Minibinder design against a Pseudomonadota response regulator

The target was a response regulator from Pseudomonadota, possibly a single domain of the protein.

Target sequence: MIKNHFIIAIVDDDIRLLESMEDLLESAGYNVCCYHSAVSLLRKGMSDIDLIITDISMPEMDGFELMKIVRRISPKTPVFLITGRHEIADQRRAQEVSYLFRKPFDEKELLTAIGKVLHEHLEED

Starting binder sequence: PSYYEMARIINPEVRRRLIARLFRRLARFAAELARAARSGADEDDRELLEWHIRFFMRRLFWFLAIQ

The two are predicted to dock like this:
Amino acid sequence: MIKNHFIIAIVDDDIRLLESMEDLLESAGYNVCCYHSAVSLLRKGMSDIDLIITDISMPEMDGFELMKIVRRISPKTPVFLITGRHEIADQRRAQEVSYLFRKPFDEKELLTAIGKVLHEHLEED
Amino acid sequence: PSYYEMARIINPEVRRRLIARLFRRLARFAAELARAARSGADEDDRELLEWHIRFFMRRLFWFLAIQ
């Protein structure tokens, strides 16, 4: 059975990026929940979330820290990292993770990656 | 499904709502860019506004082109 209603969490302290991502993902037919911080996502809980897309540079808890927590609490939930155009140190650290996108990101590449990971959550056994 | 497949199944009423939101957001950012240009705002702030404007325009153009 193919799930048709995926919920994607967007985590970024920049409202402008949240709005841009919301428009992109909803235009592609996804449901979107926006969070201004990693802490607010963790407080709300992740039980209904199929994918997390988080900025790396955030106050209090950065995107790498969030990814580590998600891998412990909900290991089947994929996490995409977004880096700023001037975040050189983040690029080096992120080369060892599965999904990193630099602003301004290629919309087609992002949506293709989203489709790939969400379809691979389909039950086969 | 792919981006294109998902976009084709969007309810027309939802599509109209999303287009209206894109117009509002585009208008807001365009006004912000105009003020920043007149006031001599920081180059990084202007570049960020331009990036968002191009982003919203691509979404809007895509919606208008597929119908």
């Amino acid at each position: 059975m193919i799930k048709n209603h995926f919920i994607i969490a967007i985590v970024d302290d920049d409202i402008r990026l949240l709005e841009s991502m919301e428009d992109l993902l909803e235009s592609a037919g996804y449901n979107v929940c926006c969070y201004h911080s990693a802490v607010s996502l963790l407080r709300k809980g992740m039980s209904d979330i199929d994918l997390i897309i988080t900025d790396i540079s955030m106050p209090e808890m950065d995107g790498f820290e969030l990814m580590k927590i998600v891998r412990r609490i909900s290991p089947k939930t994929p996490v995409f990292l977004i880096t700023g155009r001037h975040e050189i140190a983040d690029q080096r650290r992120a080369q060892e993770v599965s999904y990193l996108f630099r602003k301004p990101f290629d919309e087609k590449e992002l949506l293709t990656a989203i489709g790939k990971v969400l379809h691979e959550h389909l039950e086969e056994d | 499904p792919s981006y294109y497949e998902m976009a084709r199944i969007i309810n027309p009423e939802v599509r109209r709502r999303l287009i209206a939101r894109l117009f509002r957001r585009l208008a807001r950012f365009a006004a912000e860019l105009a003020r920043a240009a007149r006031s001599g705002a920081d180059e990084d702030d202007r570049e960020l506004l331009e990036w968002h404007i191009r982003f919203f325009m691509r979404r809007l153009f895509w919606f208008l082109a597929i119908q």

All structures were computed, and the effects on binding are predictions that have not been tested in the laboratory.

1. The first candidate combined Leu18→Phe and Phe63→Leu, and predicted binding was weaker than for the starting design, which remained the reference. Leu18, in the binder's second helix, had rested against target Glu26, and Phe63, in the third, against target Ser27. The mutations kept both side chains hydrophobic but enlarged one and shrank the other. The candidate could not be placed reliably on the target, so neither could be singled out.

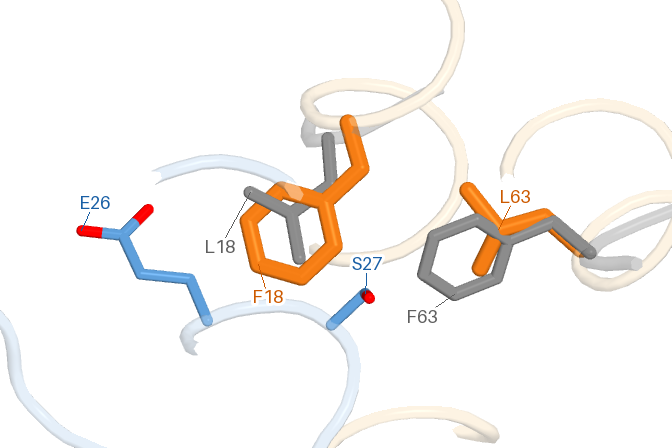
Leu18→Phe and Phe63→Leu beside target Glu26 and Ser27, with old side chains in gray, new ones in orange and target residues in blue. Throughout, dashed lines are the polar contacts of just the one model drawn; the text goes by what most predictions agree on, which may be fewer bonds.

2. Met6→Val left predicted binding essentially unchanged, and the reference was kept. Met6, in the first helix, had touched target Ala28, whereas the shorter valine found no steady partner. Binder Tyr3 also left Ala28, while binder Leu49 gained a contact with target Arg16. Either the Ala28 contacts mattered little or the gain offset them.

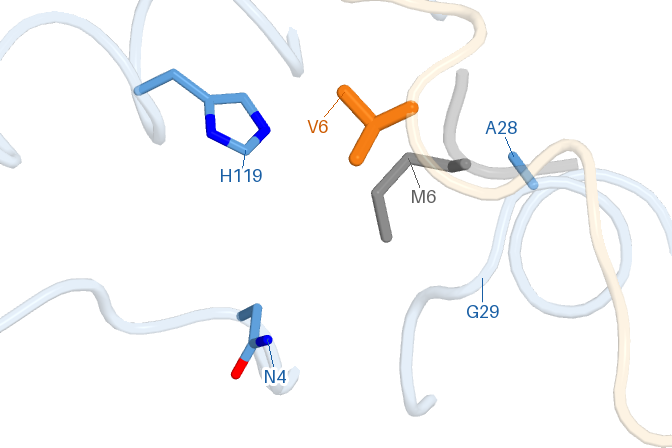
Met6→Val with target Asn4, Ala28, Gly29 and His119.

3. With Ile10→Lys, Arg25→Thr, Phe29→Leu and Phe55→Trp, the design was a far poorer predicted binder and was discarded. Loop residue Ile10 had lain against target Ser27 and Gly29, Phe29 against target Arg16, and Phe55 against target Ser20, Leu24 and Glu107. Arg25 had formed salt bridges with target Glu19, Glu22 and Asp23 and a hydrogen bond to the Glu19 backbone. A short, neutral threonine cannot form salt bridges, making it a plausible cause, but the mutations came together and no dependable binding arrangement emerged.

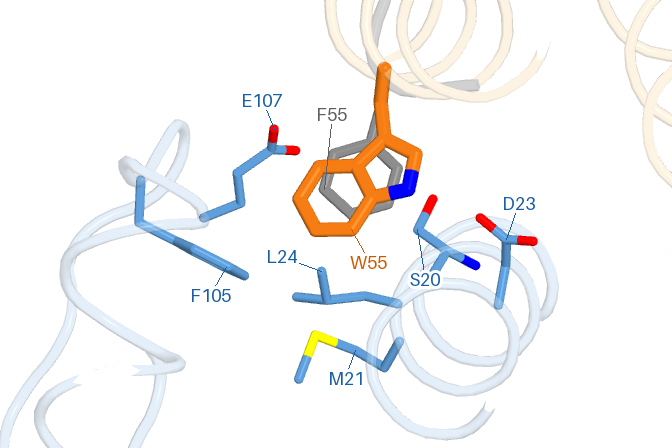
Phe55→Trp with target Ser20, Met21, Asp23, Leu24, Phe105 and Glu107.

4. Met6→Glu together with Leu48→Met was predicted to boost binding, and this candidate became the reference. Glu6 gave up the contact with target Ala28, as did binder Tyr3. In the third helix, Leu48 had only grazed target Asp14 and Arg16, and Met48 made no consistent contact. Binder His52 newly packed against target Leu17, which may have helped, but the contacts at the mutated positions did not explain the gain.

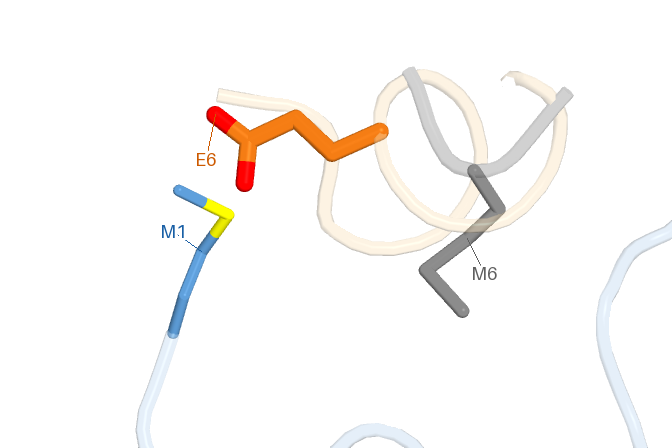
Met6→Glu near target Met1, with the old binder overlaid on the new pose.

5. Predicted binding was stronger with Pro1→Ser, Ile10→Val, Phe56→Met and Arg59→Leu, and all were carried forward. Position 1 had no steady contact before or after, and Val10 lost a marginal touch on target Glu26 and Ser27. In the third helix, Met56 kept the packing on target Glu19 and Ser20 but no longer reached Asp23. Leu59 surrendered the arginine's salt bridge with target Glu107, kept its contact with Leu24 and added one with Asp23. A hydrophobic side chain may suit the surface around Leu24 better, although no mutation was tested separately.

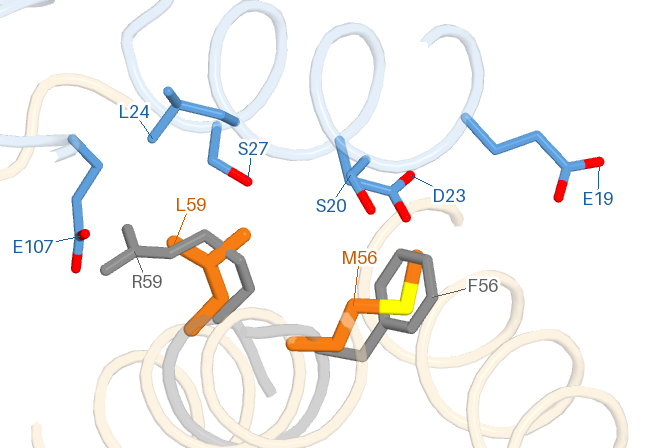
Phe56→Met and Arg59→Leu with target Glu19, Ser20, Asp23, Leu24, Ser27 and Glu107.

6. The candidate carrying Tyr3→Met and Leu18→Asn was expected to be a much weaker binder, so the reference stood. Tyr3 had just brushed target Leu111, and Met3 had no regular partner. Leu18 had packed against target Glu26, which the polar asparagine scarcely reached. Binder Ile9 also lost target Ser27, while binder Trp51 gained target Leu17. Poorer packing around Glu26 and Ser27 was a possible cause, though a role for Met3 could not be excluded.

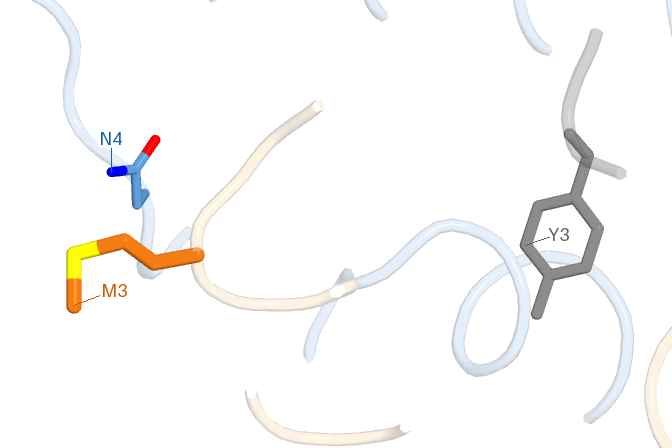
Tyr3→Met near target Asn4, with the old binder overlaid on the new pose.

7. Tyr3→Phe, Arg21→Leu, Glu32→Asp and Leu49→Ile together were predicted to diminish binding sharply, and none was kept. Arg21, in the second helix, had formed salt bridges with target Glu22, Asp23 and Glu26, and leucine lost them all. Asp32 preserved the salt bridge to target Arg16, but Ile49 loosened the packing on that residue, and Phe3 lost the faint contact with target Leu111. The binder shifted: its Tyr4 met target Asp23 and Ser27, while its Ile9, Leu18 and Leu22 lost their contacts. Removing a positive charge from such an acidic patch was the likeliest cause.

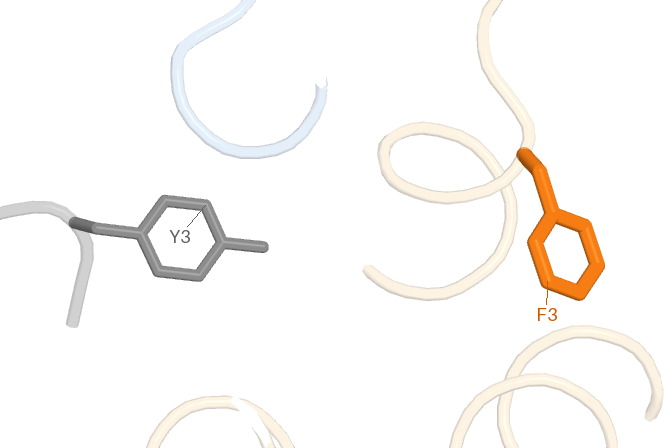
Tyr3→Phe, with the old binder overlaid on the new pose and no target residue close enough to draw.

8. Glu47→Asp with His52→Phe gave a poorer predicted binder, and the reference was retained. Both positions lay in the third helix. Glu47 had formed a salt bridge with target Arg85, which the shorter aspartate did not maintain. Phe52 packed against target Arg16, Leu17 and Ser20 but lacked the ring nitrogens that had let histidine hydrogen-bond to Ser20. Either lost polar contact could have accounted for the decline.

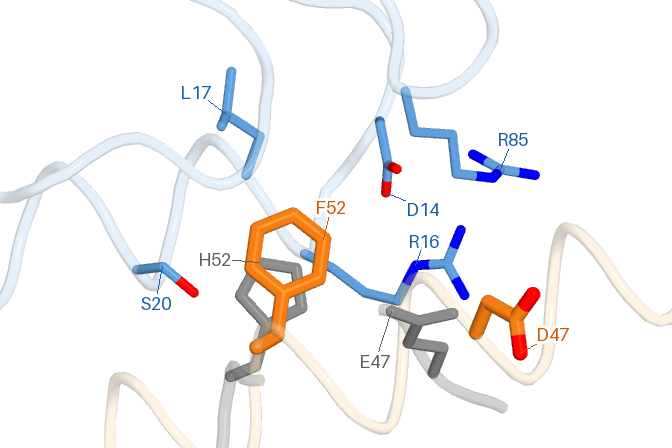
His52→Phe and Glu47→Asp with target Asp14, Arg16, Leu17, Ser20 and Arg85.

9. For Arg21→Lys alone, predicted binding was greatly reduced, and the mutation was rejected. Arg21 had linked target Glu22, Asp23 and Glu26, whereas the lysine candidate had no trustworthy placement on the target. Since the charge was conserved, charge alone appeared insufficient. Arginine's broad guanidinium group can engage several carboxylates at once, which lysine and the earlier leucine presumably could not match.

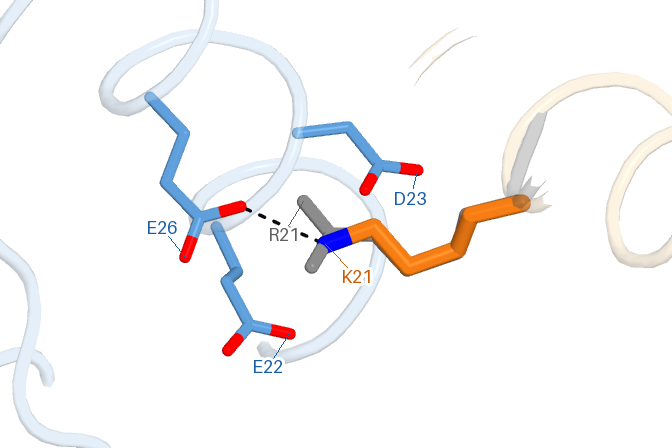
Arg21→Lys with target Glu22, Asp23 and Glu26.

10. With Ser2→Asn and Tyr4→Val, predicted binding stayed about the same, as did the reference. Neither original residue, near the binder's N-terminus, had touched the target consistently. Asn2 came lightly against target Lys108, and Val4 packed on target Leu111. Although valine against leucine is a reasonable hydrophobic pairing, the added contacts brought no evident benefit.

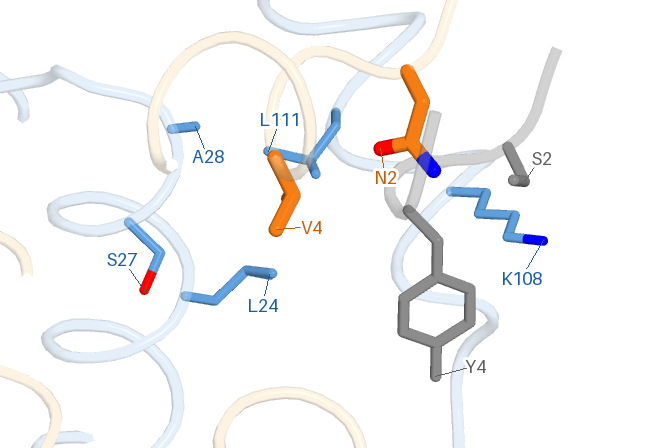
Tyr4→Val and Ser2→Asn with target Leu24, Ser27, Ala28, Lys108 and Leu111, the old binder overlaid on the new pose.

11. Ala30→Lys made a better predicted binder, which became the reference. Neither residue at this second-helix position had a steady target contact, so the contacts offered no explanation. An added positive charge might favor the acidic target surface from a distance, but that was conjecture.

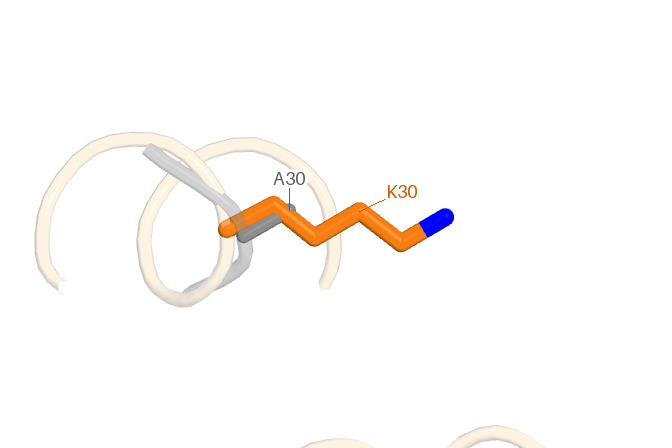
Ala30→Lys, with no target residue close enough to draw.

12. When Tyr4→Val was paired with Phe63→Asn, predicted binding was improved, and both entered the reference. Val4, like the tyrosine, made no steady contact this time. Phe63 had simply packed against target Ser27, whereas Asn63 hydrogen-bonded to it, an amide being a natural partner for a hydroxyl. Binder Arg8 gained a backbone-to-backbone hydrogen bond with target Ala28, and binder Leu18 extended its packing to target Asp23 and Ser27. Candidate 10 had contained Val4 without benefit, which pointed toward Asn63 but did not isolate it.

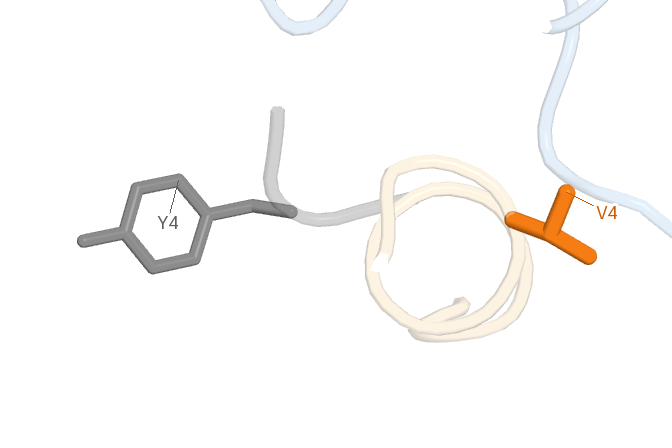
Tyr4→Val, with the old binder overlaid on the new pose and no target residue near enough to draw.

13. Leu22→Phe and Leu59→Ala led to much weaker predicted binding and were dropped. Phe22, in the second helix, kept the contact with target Asp23 and added Ser27, while Ala59 kept Asp23 but lost target Leu24. Binder Arg8 lost its backbone bond, and binder Leu18 withdrew from Asp23 and Ser27. New packing by binder Met48 and Trp51 on target Lys103, and by Trp51 on target Leu17, did not compensate. A gap over Leu24, crowding by the new ring, or both may have been responsible.

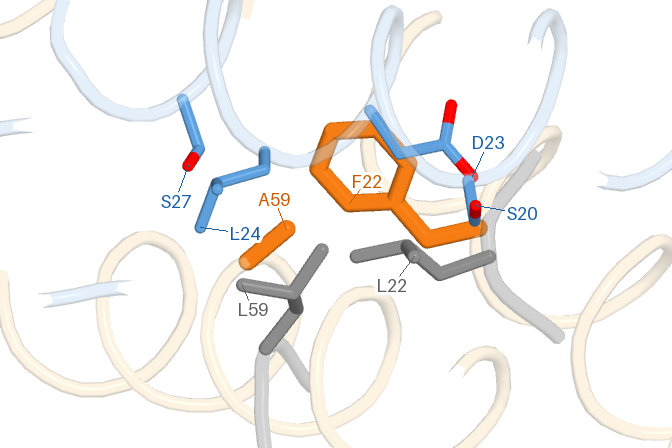
Leu59→Ala and Leu22→Phe with target Ser20, Asp23, Leu24 and Ser27.

14. Phe55→Val by itself was predicted to diminish binding, leaving the reference in place. From the third helix, the phenyl ring had spanned target Ser20, Leu24, Phe105 and Glu107. Valine only grazed Ser20 and Glu107 and missed both hydrophobic partners. Binder Arg8, Leu18 and Arg21 also lost contacts, although Ile9 and Met48 gained some. Valine was probably too small for the site, though the earlier tryptophan candidate gave no support for going larger than phenylalanine.

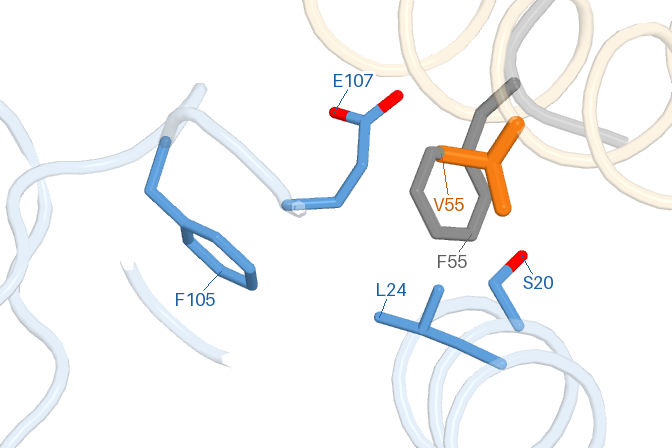
Phe55→Val with target Ser20, Leu24, Phe105 and Glu107.

15. A candidate with Trp51→Leu and His52→Tyr was expected to be a weaker binder and was set aside. Trp51 had covered target Pro104 and Phe105, but the smaller leucine reached only Pro104. Tyr52 packed on target Arg16, Leu17 and Ser20 yet, like Phe52 before it, lost the hydrogen bond to Ser20. Binder Met56 also left target Glu19. The recurrence suggested that histidine's bond mattered, but the missing aromatic contact at 51 was an equally plausible cause.

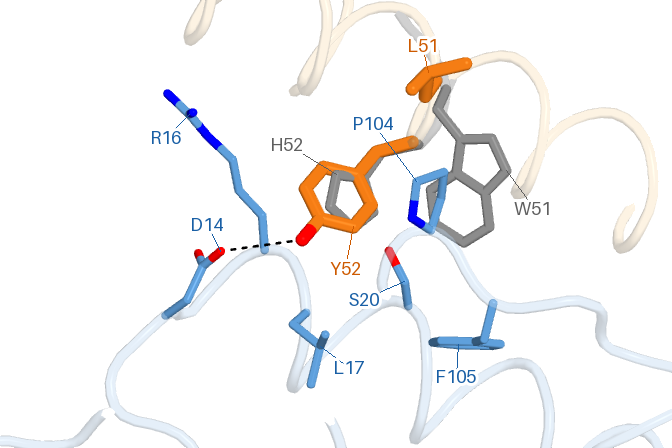
His52→Tyr and Trp51→Leu with target Asp14, Arg16, Leu17, Ser20, Pro104 and Phe105.

16. Leu18→Pro with Leu59→Ile greatly reduced predicted binding, and neither was adopted. Ile59 kept the leucine's contacts with target Asp23 and Leu24, whereas Pro18 lost all packing on target Asp23, Glu26 and Ser27. The binder's Arg8 backbone bond also disappeared, as did the packing of Phe55 on target Phe105 and Met56 on target Glu19, while Met48 gained target Lys103. Proline lacks a backbone NH and tends to distort helices, making it the more likely cause.

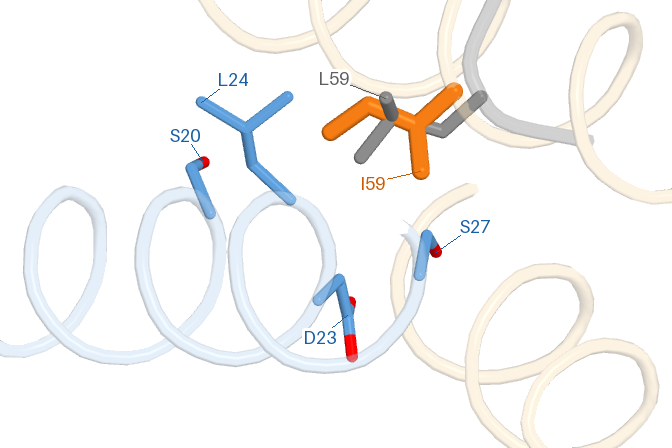
Leu59→Ile with target Ser20, Asp23, Leu24 and Ser27.

The best design was candidate 12, a far better predicted binder than the start, with a confidently modeled interface. It carried Pro1→Ser, Tyr4→Val, Met6→Glu, Ile10→Val, Ala30→Lys, Leu48→Met, Phe56→Met, Arg59→Leu and Phe63→Asn.

Final binder sequence: SSYVEEARIVNPEVRRRLIARLFRRLARFKAELARAARSGADEDDREMLEWHIRFMMRLLFWNLAIQ

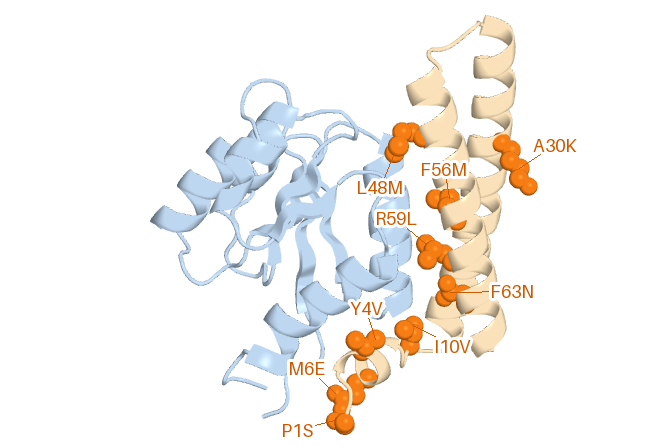
The whole final complex, with the target in pale blue, the binder in pale orange and side chains that differ from the start as orange spheres.

The predictions favored a binder that met the target's acidic helix face, formed by Glu19, Glu22, Asp23 and Glu26, with arginines at 21, 25 and 28. The evidence was clearest at 21, where even lysine was much poorer. Opposite charges also paired in the final model between binder Glu32 and target Arg16, binder Glu47 and target Arg85, and binder Arg58 and target Glu107.

Beside these salt bridges, the favored design placed hydrophobic side chains of well-matched size: Phe55 over target Leu24 and Phe105, Trp51 over target Pro104 and Phe105, and leucines at 18, 22 and 59 around target Asp23. Binder Met48 packed on target Arg85 and Pro104 in the final model, and binder Trp62, which was never varied, covered target Ser27, Ala28 and Leu111. The target's serines were matched with hydrogen-bonding partners, His52 for Ser20 and Asn63 for Ser27. Lys30 was also favored, for no reason visible in the contacts.

The predictions argued most directly against replacing binder Arg21 or shrinking Phe55. Less certainly, because the mutations came in groups, they argued against removing Arg25, shortening Glu47, shrinking Trp51 or Leu59, enlarging Leu22, exchanging His52 for a larger aromatic residue, or putting phenylalanine, asparagine or proline at 18.